# Mutations at the interface between a nanobody and inositol-phosphate phosphatase

Target, inositol-phosphate phosphatase: MLRVAMSHPDYTTPEQKRALLGLAEPGVEARPCGSAGLEYLAVARGDLDAVAFSWELAWDHAAGLLLVTEAGGAHLTVAGEPFRITGPNVLPFTAARDEATARRIRELLT

Starting nanobody: QVQLQESGGGLVQPGGSLRLSCAASGFTINNYGMGWFRQAPGKEREFVAASVSLLDLTNYADSVKGRFTISTDNAKNTVYLQMNSLNSGDTAVYYCAAGHAKRIYGGYESEDDYWGQGTQVTVSS

The predicted pose of the binder on its target:
Amino acid sequence: MLRVAMSHPDYTTPEQKRALLGLAEPGVEARPCGSAGLEYLAVARGDLDAVAFSWELAWDHAAGLLLVTEAGGAHLTVAGEPFRITGPNVLPFTAARDEATARRIRELLT
Amino acid sequence: QVQLQESGGGLVQPGGSLRLSCAASGFTINNYGMGWFRQAPGKEREFVAASVSLLDLTNYADSVKGRFTISTDNAKNTVYLQMNSLNSGDTAVYYCAAGHAKRIYGGYESEDDYWGQGTQVTVSS
């Protein structure tokens, strides 16, 4: 069971919602993101397996991505590249507890 | 054990309405694509409507747009199909299905999907 926090449907376009369809799958427990920073902390602590986000704003992601990578995690866009704080990125992207989990989430999203 | 149980079918006059229910157990509907499909005698089963409650997405077959509404109640783990302005072409057995959201949302089936036993809807004068 993969535990994933994702971009909240109240704040996404229909196209952004459709890009996340792969997360509605058996073996994945996905939920809307509350606070990006707290979700990143949950990944770093092992309380969450990954996030899957549809936006690029650097202040939402920079510290959280560092926390995740320092805890042994990884991040990938759906294009298979690391997420770039300065952009541009092919969205959505995932940041996960480890590289294997990041790859698994990317597979679900593509 | 995964189970989908449809209810609410019956006999209705043209122009009438029915509300179908699909109660799910053994899984949380939020993690699945939930769909309604129907099969008329002698025809292939066809897509009617889909809901992905996790993402607040719905999709409908062209033949039912504007007349049917799919909805969910996550607290009851139940999917509904409100059917209005029924006509004889809507006569079929209606099945609830659960599967991968991308496929169900797109209106496609898989042998790996979970299915209810169906509920009969008959529209006749």

The target site comprised a helical stretch (K17, R18, L20, L21), the following loop (A24 to P26) and neighbouring strand residues (M6, A30). Nanobody CDR2 lay across the helix and strands, CDR1 met the loop, and CDR3 touched both helix and loop.

Numbering is sequential along each chain, and residues belong to the nanobody unless assigned to the target. All structures and binding effects, however plausible, were computed rather than measured. Each mutant was built on and compared with the template, the best design up to that point.

## The rim facing the helix

I29L+G106Y+E109P changed residues with no steady target contact. In their presence, predicted binding appeared enhanced, and this mutant became the template. Y106 grazed target R18 and L21, and L54 reached target L23, although A101 lost its backbone hydrogen bond to target A24. The tyrosine may have helped cover the helix.

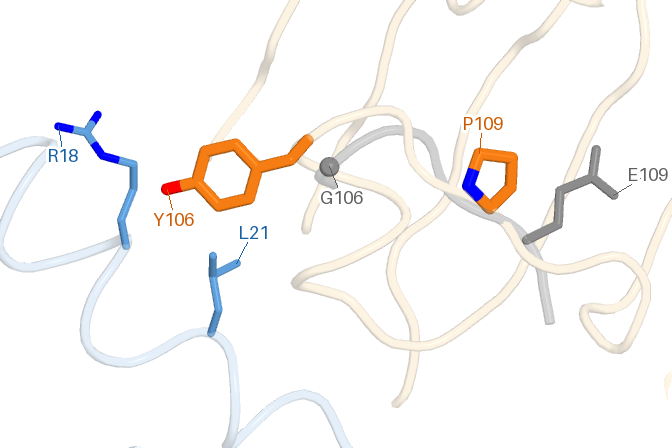
G106Y and E109P with target R18 and L21; old side chains are gray, new ones orange and target residues blue. Dashes in these pictures mark polar contacts in a single prediction; a bond that most other predictions lack is treated as absent in the text.

L57F+A101Y enlarged L57, which rested on target K17, R18 and L21, and A101, which brushed target L21 and A24. There was reason to expect much weaker binding. No reliable binding mode emerged, possibly because one of the rings lacked room.

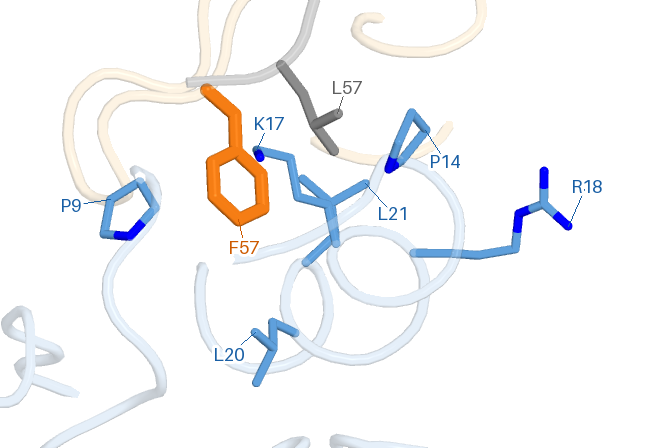
L57F with nearby target residues, including K17, R18 and L21.

Y106R+P109E replaced the tyrosine grazing target R18 and L21 and a proline outside the interface. On this prediction, binding would be about the same. R106 still brushed target L21, suggesting that light contact here did not require a ring.

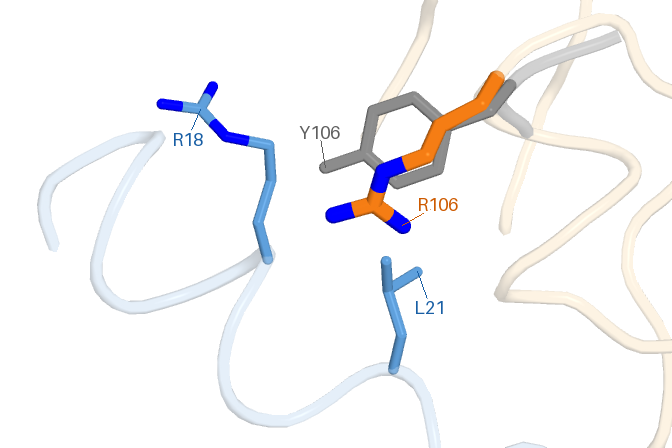
Y106R with target R18 and L21.

## CDR2 and CDR3 around target L21

V52I+L55Q altered V52, which touched target L21, and L55, which lay against target M6, L20 and L21. In this variant, predicted recognition was far poorer. I52 kept its contact, while Q55 lost target L21 and hydrogen-bonded to the backbone of target L20. That bond probably could not repay the cost of burying a polar amide among hydrophobic side chains.

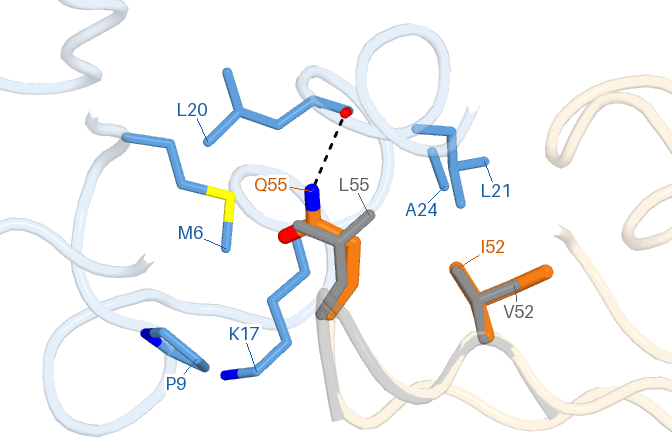
L55Q and V52I with target residues including M6, L20 and L21.

L57F+Y106W enlarged the leucine on target K17, R18 and L21 and the tyrosine beside target R18 and L21. With these mutations, modelled binding appeared essentially unaffected, and the template was retained. F57 exchanged target L21 for P14, and W106 settled against target R18. Phenylalanine could evidently fit, which cast suspicion on A101Y in the earlier pair.

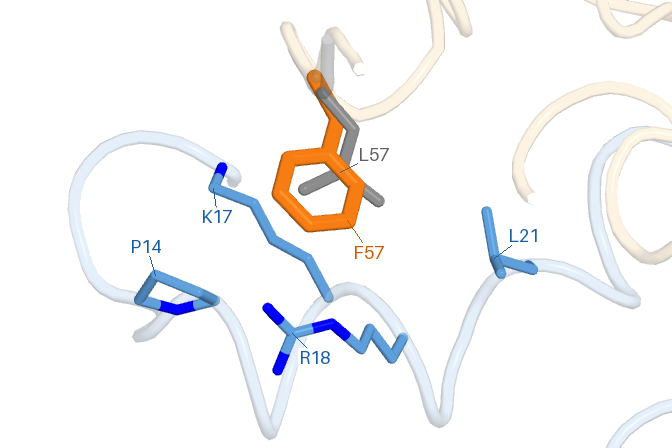
L57F with target P14, K17, R18 and L21.

V52I+H100G changed the valine on target L21 and removed the histidine hydrogen-bonded to target E25. Binding was expected to be neither stronger nor weaker. I52 still met target L21, and A101 regained its backbone bond to target A24, perhaps offsetting the lost histidine. The tolerance of V52I here pointed to L55Q as the earlier liability.

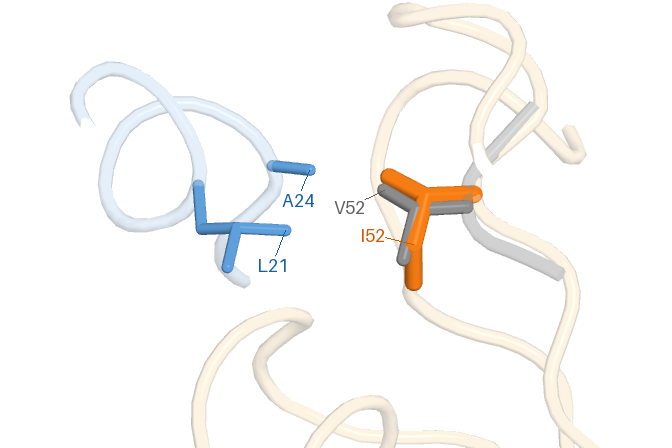
V52I with target L21 and A24.

A101V+Y106E replaced residues in light contact with the target, A101 with its L21 and A24, and Y106 with its R18 and L21. On this prediction, binding would be much weaker. V101 pressed against target A24, E106 made no steady contact, and the hydrogen bonds from N31 to target E25 and from K102 to target T110 disappeared. The branched valine may have displaced neighbouring loops, while glutamate offered little hydrophobic cover.

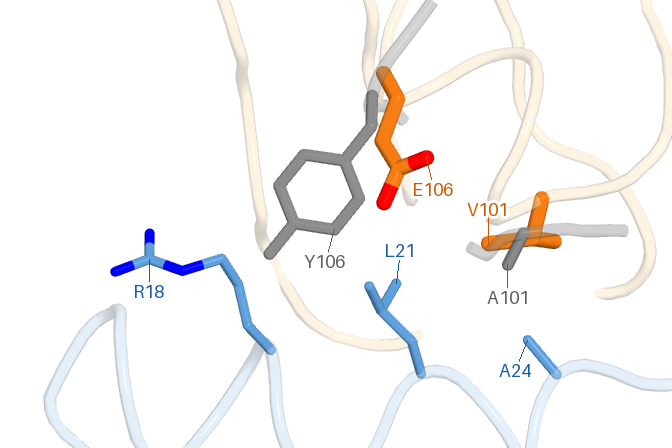
A101V and Y106E with target R18, L21 and A24.

## The strands and the flanking contacts

L54I+Y105I altered L54, seated among target M6, L23, A24 and A30, and Y105, which covered target R18 and L21. Computed recognition was poorer in this variant. I54 left target L23 and A24 for R31 and P32, and I105 lost target R18. Isoleucine, which branches close to the backbone, apparently matched neither original shape.

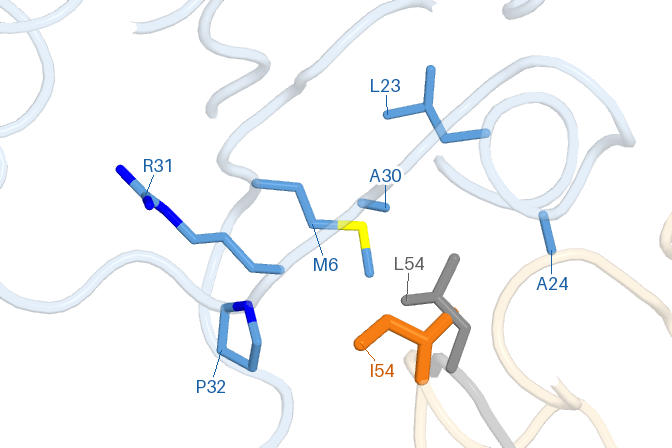
L54I with target M6, L23, A24 and A30 to P32.

Y32W+V52L+Y105E changed Y32 on target P26, V52 on target L21, and Y105 on target R18 and L21. In their presence, predicted binding appeared greatly diminished. The nanobody could not be placed with confidence, so no contacts were available to explain the loss.

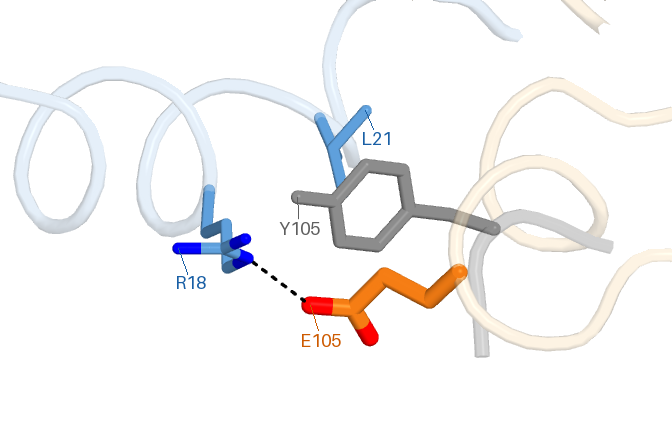
Y105E with target R18 and L21.

L29I+P109E restored two starting residues at positions lacking steady target contact. There was reason to expect stronger binding, and this mutant became the template. H100 rested against target E25 and P26, and A101 recovered its backbone bond to target A24, while K102 lost its bond to target T110. The effect was presumably indirect, through loop shape. Only G106Y now differed from the start, which isolated that mutation as favourable.

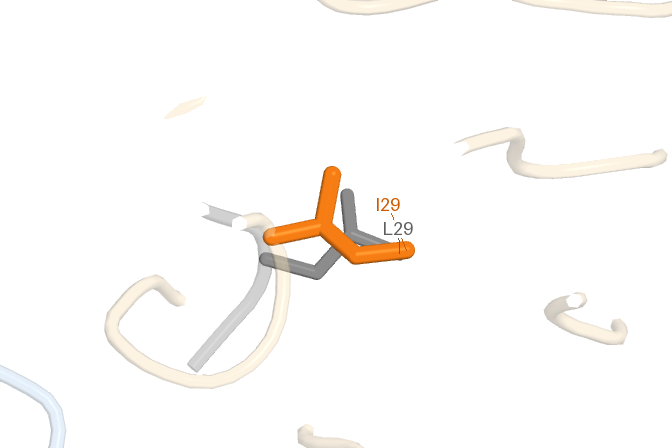
L29I, with no target residue close enough to be drawn.

L54I+Y106D changed the leucine on target M6, A24 and A30 and the tyrosine now lying on target L21. On this prediction, binding would be weaker. I54 again moved from target A24 toward R31 and P32, and D106 had no lasting contact. Lost hydrophobic packing at either position could have been responsible.

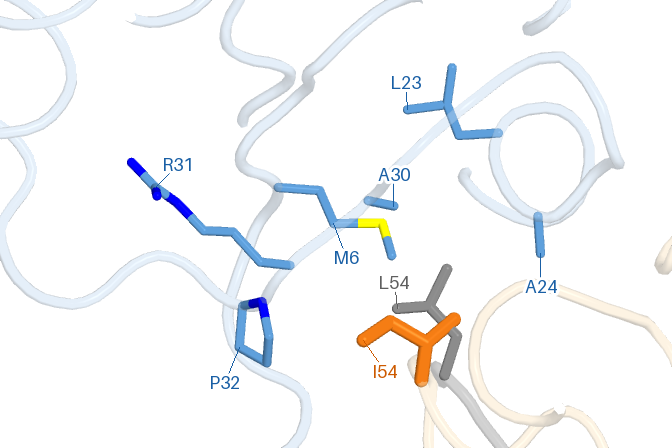
L54I with target residues including A24, R31 and P32.

## CDR1 and CDR3 beside the target loop and C-terminus

G33M+G99F added bulky side chains to glycines that skimmed target A24. Predicted recognition of the target was far poorer. No dependable complex was obtained; the glycines may have provided space or backbone flexibility that the loops needed.

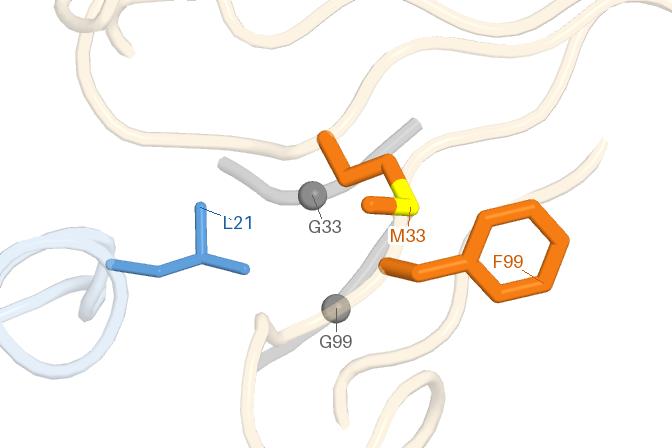
G33M and G99F with target L21.

N30K+K102M altered N30, which grazed target A30, and K102, which touched target L21 and hydrogen-bonded to the backbone of target L108. With this pair, modelled binding appeared sharply diminished. K30 made no steady contact, and M102 kept target L21 but lacked the hydrogen bond. Losing the lysine amine plausibly released the target's C-terminal region, although N30K may have contributed.

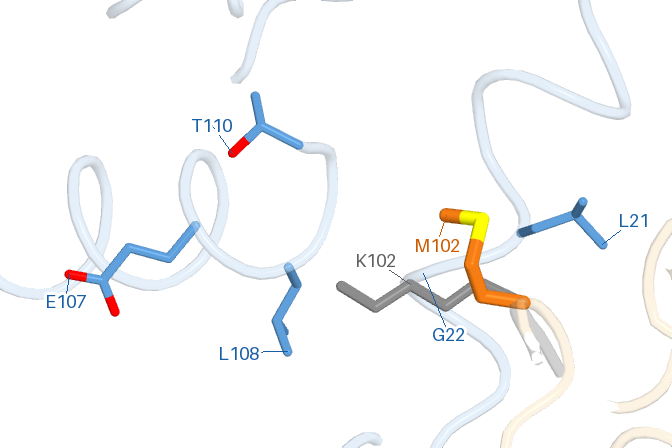
K102M with target residues including L21, L108 and T110.

N30Y+H100R replaced the same asparagine near target A30 and the histidine that bonded to target E25 and touched P26. Binding was expected to be stronger, and this mutant became the template. Y30 brushed target A30 and P32, R100 lay against target E25, and N31 gained a hydrogen bond to the backbone of target A30. That bond or the positive charge near the glutamate may have helped, but the mutations were not tested separately.

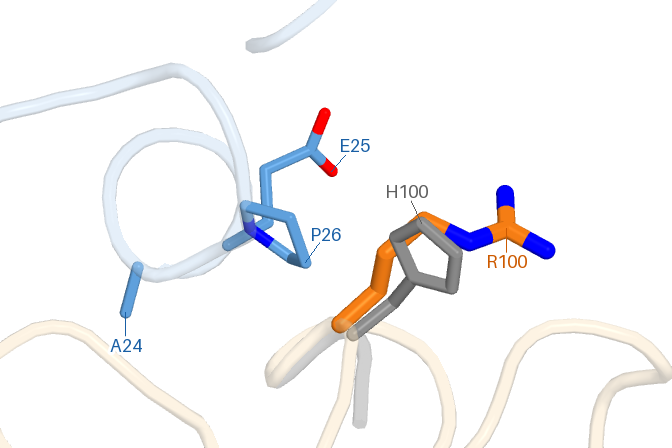
H100R with target A24, E25 and P26.

## The hydrophobic patch and its charged border

L54Y+Y106S changed L54, now surrounded by target M6, L23, A24, A30 and R31, and Y106 on target L21. On this prediction, binding would be far weaker. No convincing arrangement was found. Tyrosine may have been too large for the leucine's niche, and serine too small to cover the helix.

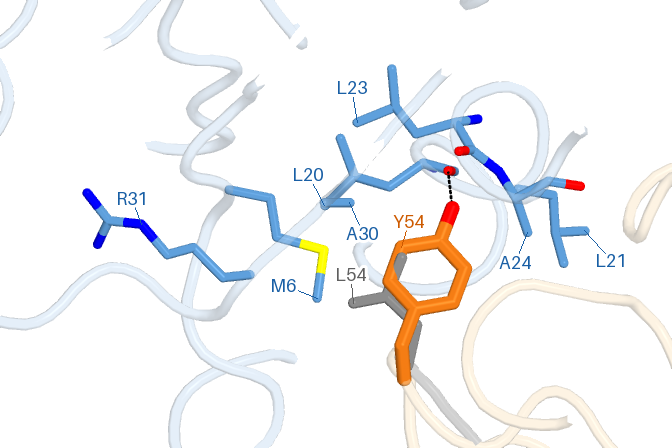
L54Y with target residues including M6, L23, A24 and A30.

V52I+K102I+Y106R changed residues bordering target L21, of which K102 also touched target G22 and bonded to the backbone of target L108. In this variant, computed recognition was poorer. I52 and I102 touched only target L21, and R106 lost contact, although R100 formed a salt bridge with target E25. Because V52I and Y106R had each appeared in neutral mutants, loss of the lysine was the likeliest cause.

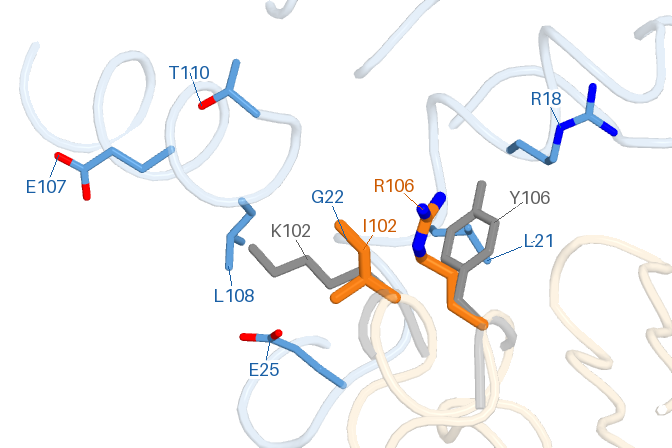
K102I and Y106R with target residues including L21, G22 and L108.

L54M+D56F+Y105R altered the leucine in the niche around target M6 and A24, an aspartate touching target P9 near the like-charged D10, and the tyrosine on target R18 and L21. In their presence, predicted binding appeared greatly diminished. M54 kept most of its contacts and F56 met target P9 and K17, while R105 brought a positive charge close to target R18. That repulsion may have outweighed any relief from removing the aspartate.

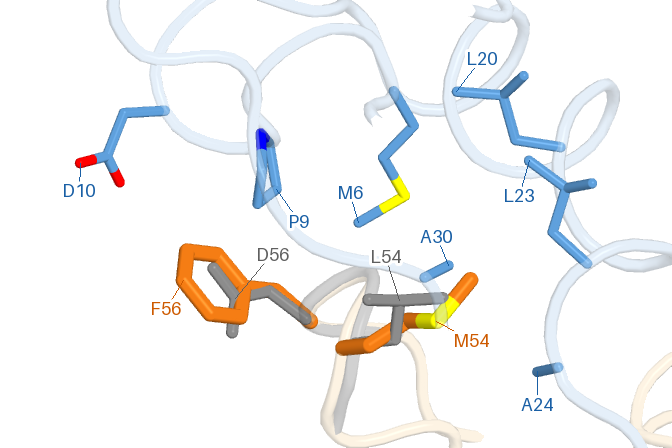
L54M and D56F with target residues including M6, P9, D10 and A24.

## The complete interface

The best design carried N30Y+H100R+G106Y. It was predicted to bind far better than the starting nanobody, and its interface was modelled with confidence.

Final nanobody: QVQLQESGGGLVQPGGSLRLSCAASGFTIYNYGMGWFRQAPGKEREFVAASVSLLDLTNYADSVKGRFTISTDNAKNTVYLQMNSLNSGDTAVYYCAAGRAKRIYYGYESEDDYWGQGTQVTVSS

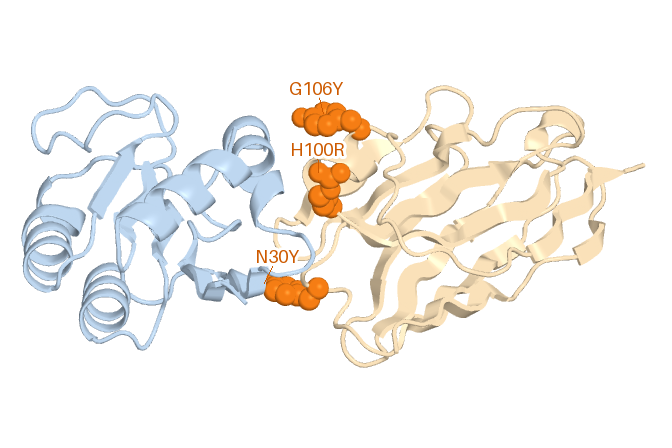
The final complex, with the target pale blue, the nanobody pale orange and the side chains of N30Y, H100R and G106Y as orange spheres.

The predictions favoured hydrophobic cover of target L21 and the adjoining surface around M6. CDR2 supplied this through V52, L54, L55 and L57, with leucine preferred at 54 and 55 and some latitude for isoleucine at 52 and phenylalanine at 57. Tyrosines at 105 and 106 extended the cover along the helix. At the edges, the models favoured lysine at 102 bonding to the target's C-terminal backbone, Y30 together with R100, Y32 on target P26, and backbone bonds from N31 and A101 to the target loop.

The predictions disfavoured mutants with bulk at 33, 99 or 101, isoleucine or tyrosine at 54, a polar residue at 55, a hydrophobic residue at 102, loss of the ring at 105, or an acid at 106. Because these mutations were always accompanied by others, their individual costs remained inferences.